Researcher: The target is an Hpt domain-containing protein from a Bacteroidales bacterium: MNRKFKYVKLSYLKELSEESNDFIAEMINIFIRQVPVYITNMNKYLKDRNYEALNREAHTAKSSAMVFNMEETAEILKEIELTANDNNRNSISALISKAGNELNLACRELTDYLSEITNS

The starting design is an 81-residue minibinder: MTEEDRKFIRELMAIVDKLRKYLIELSDEDIDKLGEEAKAIFEKYPNAGPEDTRDFLKLFFEGLVPLKKEERDEERAKEAA

Backbone model:
């Protein structure tokens, strides 16, 4: 019924927050706000060949994904962080797209969950 | 999670509770002060929490301050209408 997550697991977030719905909601709202920024910035830094900034952005997105137990997405972001260079730009672009799609789908799942815990 | 980790998280949660419960009445200075209190909690517990959790919580509080000011202003506008 309330377990329609394919990309997200909330068990760690619930443990972290001692199941406070207010805290959970605030953390979800920030995640949803940040996902478009991660995607936009990673694509921009790859286009600009700014691998230092790309690595930092991928690392930050990975940390966020880990809090939401998005293990497969986190592995994609880790690969971007650790391997991006001038020789693999097309492969990295595809990884950004794949991680970005998964992050966007997670945001949809989390938006639905927010409606549930705020009784809306 | 260690006992220190739980104290760290609970102190941060107390900041979020203050922001949530009294939001419409908080000034910019009040919200900024709560953001600074959160930064002080990170310094008080420099090794608490798993690395990914600490990294996310830092970003969370950096985003929370401007977000709460926006939410407060929107809520004030709704009540004025």

What does the site look like?

Modeller: It is mostly helical. The target offers a hydrophobic patch, including Leu16, Phe23, Met27 and Ile30, bordered by acidic Glu15, Glu18, Asp22 and Glu26 and by Arg33, Lys62 and Ser63. The binder covers it with helices 1 and 3. All the structures and effects on binding described here are computed predictions, not laboratory measurements.

Researcher: Describe what L67F does to binding.

Modeller: A large predicted decline. Binder Leu67, in helix 3, rests against target Ile30. Phenylalanine also reaches target Asn29 and Arg33, but binder Asp52 loses its salt bridge to target Lys62, and binder Phe56 leaves target Phe68. The bulkier ring may unseat the rest of the helix.

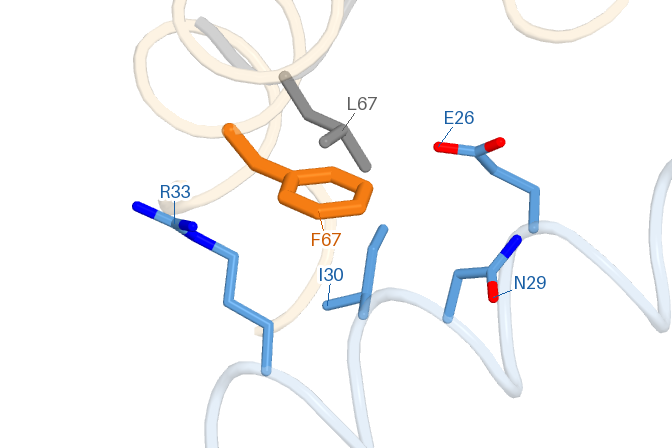
L67F, with the old side chain in gray, the new one in orange, and target Glu26, Asn29, Ile30 and Arg33 in blue. The close-ups each come from a single predicted structure, whose polar contacts are dashed; the text goes by what most predictions agree on, which may be fewer bonds.

Researcher: Should M1F be avoided?

Modeller: Not necessarily; it is predicted to be about neutral. Met1, in the binder's opening loop, lies against target Glu15 and Leu16. Phenylalanine keeps both and adds Tyr12, while binder Arg6 gains contacts with target Glu15 and Glu18. These bring no clear benefit, so the starting design remains the reference, the one each variant is built on and compared with.

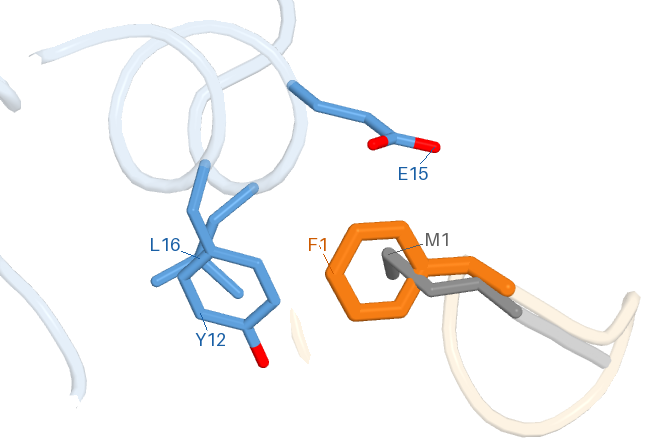
M1F beside target Tyr12, Glu15 and Leu16.

Researcher: Does L67D raise, lower or preserve binding?

Modeller: It lowers predicted binding. Aspartate trades leucine's hydrophobic contact with target Ile30 for a salt bridge to Arg33. Binder Asp52 also loses its bridge to target Lys62, and binder Phe60 parts from target Phe23. The new charge pair apparently cannot repay those losses.

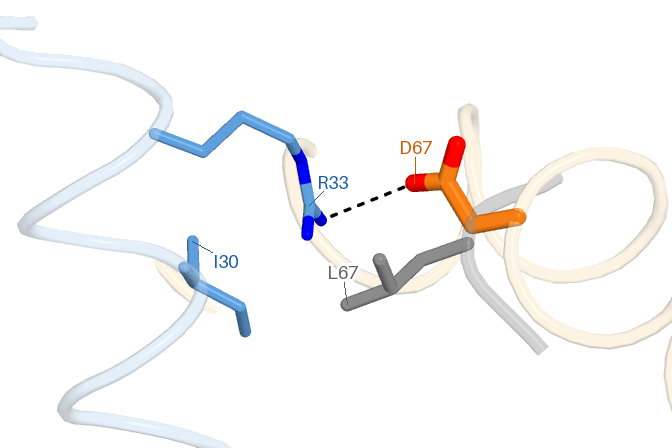
L67D with target Ile30 and Arg33.

Researcher: True or false: K68M makes this a weaker binder.

Modeller: True, it is predicted to be much weaker. Binder Lys68, in helix 3, forms a salt bridge with target Glu26, whereas uncharged methionine finds no lasting partner. Binder Arg20 picks up Glu26, but helix 1 loses packing against target Ser17, Asp22 and Phe23. This suggests Glu26 is best served by its own positive partner.

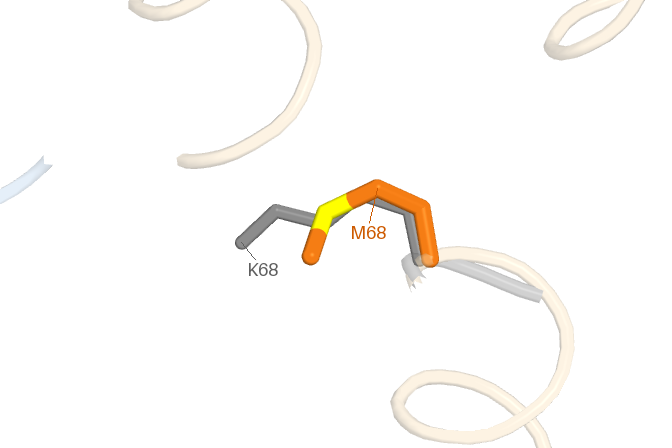
K68M, with the old binder laid onto the new pose and no target residue near enough to draw.

Researcher: In brief, what is the consequence of L64N?

Modeller: A steep decline in predicted binding. Binder Leu64, in helix 3, only grazes target Glu26 and Ile30. The asparagine variant cannot be placed reliably on the target, so its contacts are unknown. Leucine may support the binder's own fold, a job that suits a small polar side chain poorly.

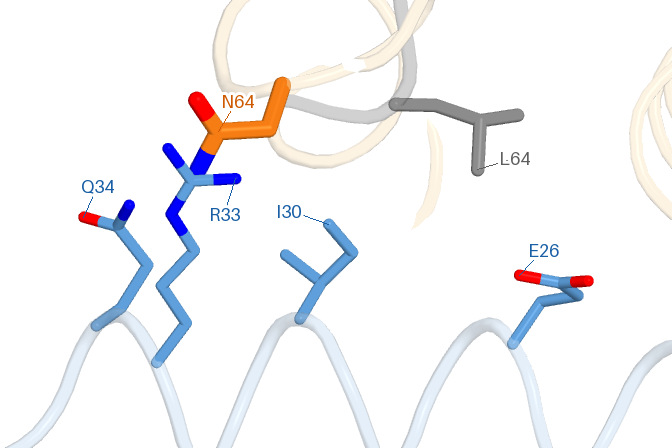
The L64N variant laid onto the earlier design's pose, with target Glu26, Ile30, Arg33 and Gln34.

Researcher: Is L57I a replacement to avoid?

Modeller: Yes, modelled binding drops sharply. Binder Leu57, in helix 3, just brushes target Met27. Isoleucine meets target Leu16, but binder Asp52 loses its salt bridge to target Lys62 and its hydrogen bond and packing with Ser63. The changed side-chain shape may shift this end of the helix.

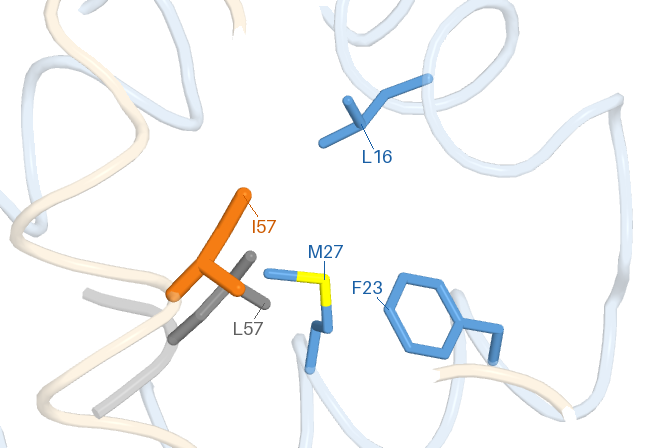
L57I with target Leu16, Phe23 and Met27.

Researcher: Say whether E75A raises, lowers or preserves binding.

Modeller: It raises predicted binding, and this variant becomes the reference. Neither glutamate nor alanine at this helix 3 position keeps any contact with the target, so the contacts do not explain the gain. Alanine favors helices, and removing a negative charge might help against a partly acidic site, but both ideas are conjecture.

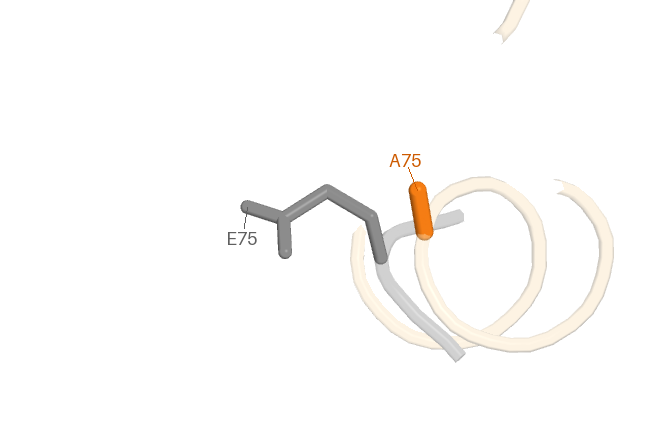
E75A, with no target residue close enough to draw.

Researcher: True or false: adding M13P weakens binding.

Modeller: True, and the predicted loss is large. Binder Met13, in helix 1, lies against target Ser17 and Phe23; proline keeps only Phe23. Binder Met1 also leaves target Leu16, and binder Asp52 loses its salt bridge. Proline lacks the backbone hydrogen that a helix uses for bonding, so it probably distorts helix 1.

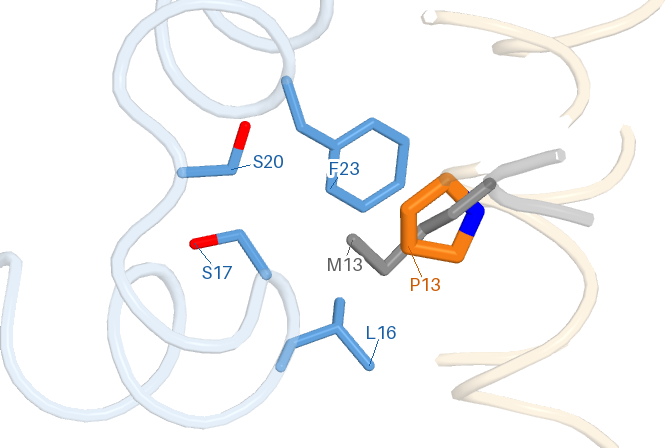
M13P among target Leu16, Ser17, Ser20 and Phe23.

Researcher: Sum up the effect of R20E.

Modeller: A large decline in computed binding. Binder Arg20, in helix 1, sits against target Asp22 and forms a salt bridge with it. Glutamate touches target Glu26 and puts a negative charge near both acids, probably turning attraction into repulsion.

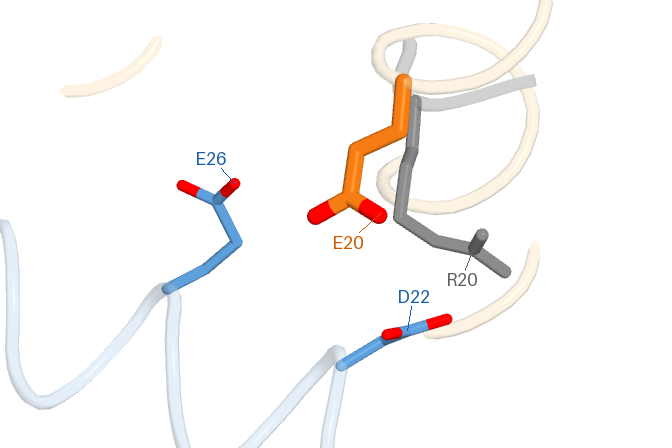
R20E near target Asp22 and Glu26.

Researcher: With E75A in place, should L57I be avoided?

Modeller: Yes, predicted binding again falls steeply. Where leucine skims target Met27, isoleucine skims both Leu16 and Met27. Binder Pro50 gains packing against target Tyr12 and Leu16, yet binder Asp52 once more loses its hold on target Lys62 and Ser63, which seems to matter more.

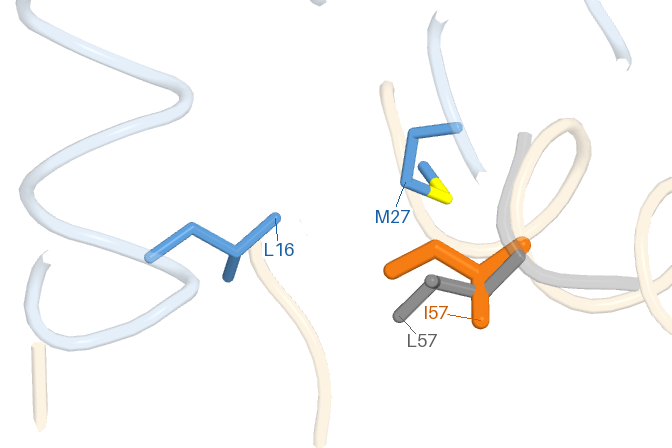
L57I with target Leu16 and Met27.

Researcher: Does R6I raise binding, lower it or leave it alone?

Modeller: It lowers it in the prediction. In the current reference, Arg6 of helix 1 hydrogen-bonds to the backbone of target Glu15 and Leu16 and forms a salt bridge with Glu18. Isoleucine can do neither and scarcely reaches Glu18, while binder Met1 loses target Leu16. This acidic edge appears to prefer a long, positive side chain.

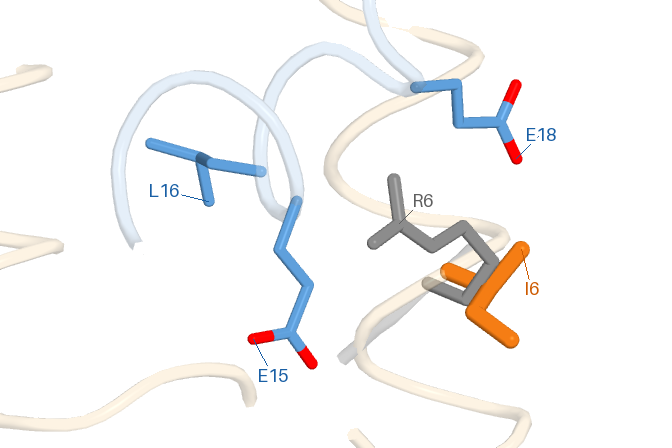
R6I beside target Glu15, Leu16 and Glu18.

Researcher: True or false: L59T gives a weaker binder.

Modeller: True, it is expected to be far weaker. In the reference, Leu59 of helix 3 spans target Gln34, Tyr38 and Thr60. The shorter threonine reaches only Thr60. Lost coverage is a likely cause, and threonine's lower helix preference may add to it.

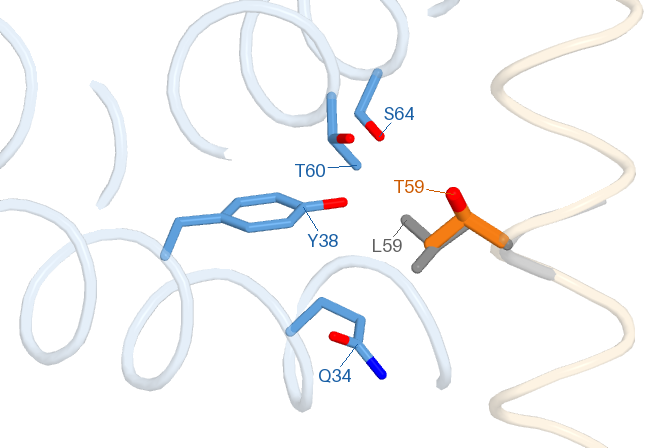
L59T with target Gln34, Tyr38, Thr60 and Ser64.

Researcher: Give a short verdict on L67F in the current reference.

Modeller: A large predicted decline, as before. Here binder Leu67 leans on target Arg33. Phenylalanine adds target Ile30, as does binder Leu64, but the bridge from binder Asp52 to target Lys62 disappears again. Extra local packing seems to come at a cost farther along the helix.

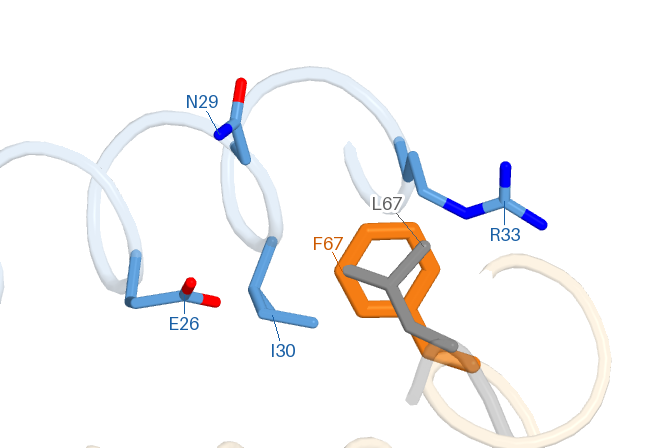
L67F among target Glu26, Asn29, Ile30 and Arg33.

Researcher: Should a designer avoid F60N?

Modeller: Yes, predicted binding drops a long way. Binder Phe60, in helix 3, nestles among target Phe23, Glu26, Met27 and Ile30. Asparagine retains only Ile30, and binder Asp52 loses its salt bridge too. A small amide probably leaves this largely hydrophobic center underfilled.

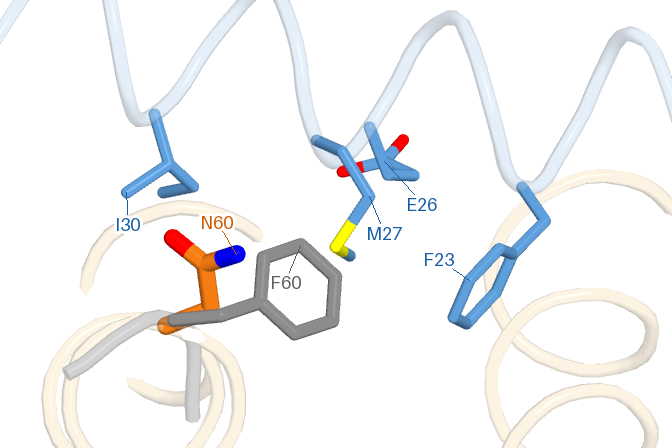
F60N with target Phe23, Glu26, Met27 and Ile30.

Researcher: Indicate whether G63N raises, lowers or preserves binding.

Modeller: It raises modelled binding, so G63N joins E75A in the reference. Binder Gly63, in helix 3, has no side chain and hardly meets target Ile30. Asparagine settles against both Ile30 and Gln34. It plausibly fills a gap at a partly polar edge, and replacing flexible glycine may also steady the helix.

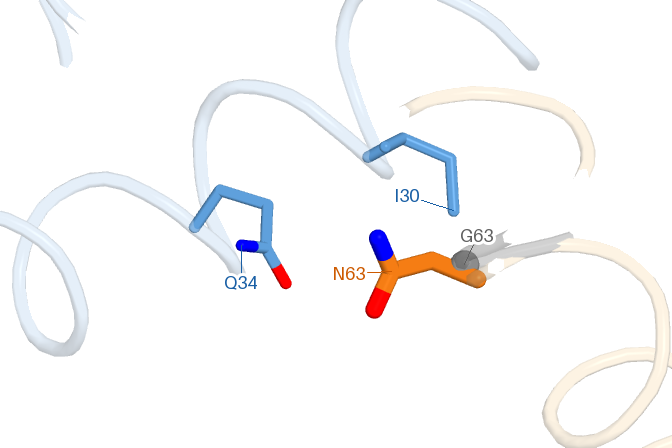
G63N beside target Ile30 and Gln34.

Researcher: True or false: L57F weakens binding.

Modeller: True, by a wide predicted margin. Phenylalanine turns leucine's glancing contact with target Met27 into full packing, but binder Asp52 loses its links to target Lys62 and Ser63. Isoleucine has the same cost, which suggests that leucine's particular shape, beyond its hydrophobicity, helps position Asp52.

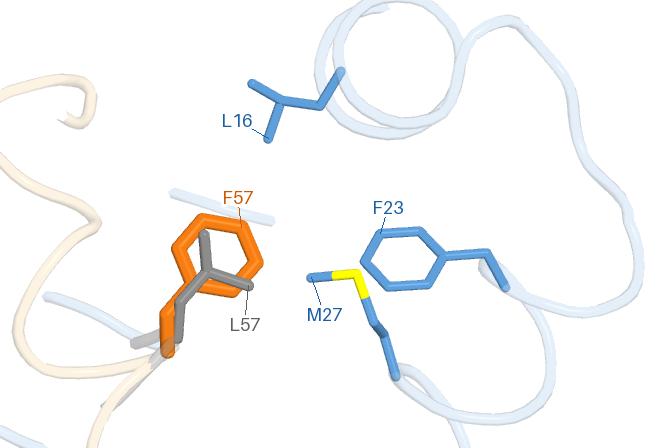
L57F with target Leu16, Phe23 and Met27.

Researcher: Which design is best overall?

Modeller: The one carrying G63N+E75A. It is predicted to bind far better than the start, with a confidently modelled interface: MTEEDRKFIRELMAIVDKLRKYLIELSDEDIDKLGEEAKAIFEKYPNAGPEDTRDFLKLFFENLVPLKKEERDEARAKEAA

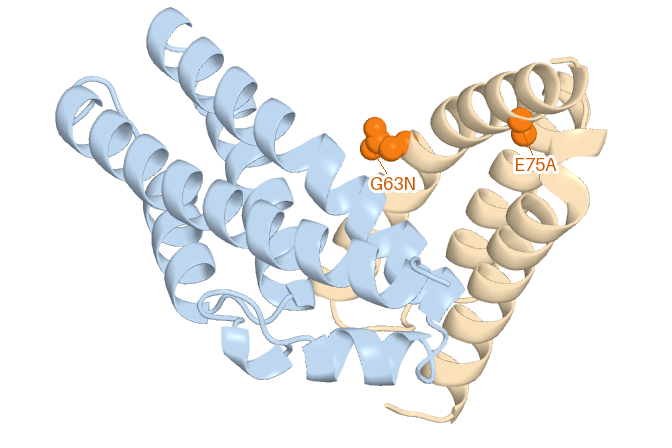
The final complex, with the target in pale blue, the binder in pale orange and the G63N+E75A side chains as orange spheres.

Researcher: What does this target want from a binder?

Modeller: The predictions favor a hydrophobic center ringed by matching polar groups. On the binder, that means aromatic Phe60 over target Phe23, Met27 and Ile30, supported by Leu59 and Met13. Binder Phe56 also packs into the site, though no variant tests it. Around the edge, they favor positive side chains at binder positions 6, 20 and 68 for the target's acids, and Asp52 paired with target Lys62 and Ser63. That salt bridge vanishes in many poorer variants, although Asp52 itself is never replaced.

They also favor asparagine at binder position 63, alanine at 75, and leucine at 57, 64 and 67, even where it makes little contact. They disfavor proline within helix 1, removing or reversing those positive charges, small polar residues in the hydrophobic center, and added bulk that gains a local contact while giving up an established one elsewhere.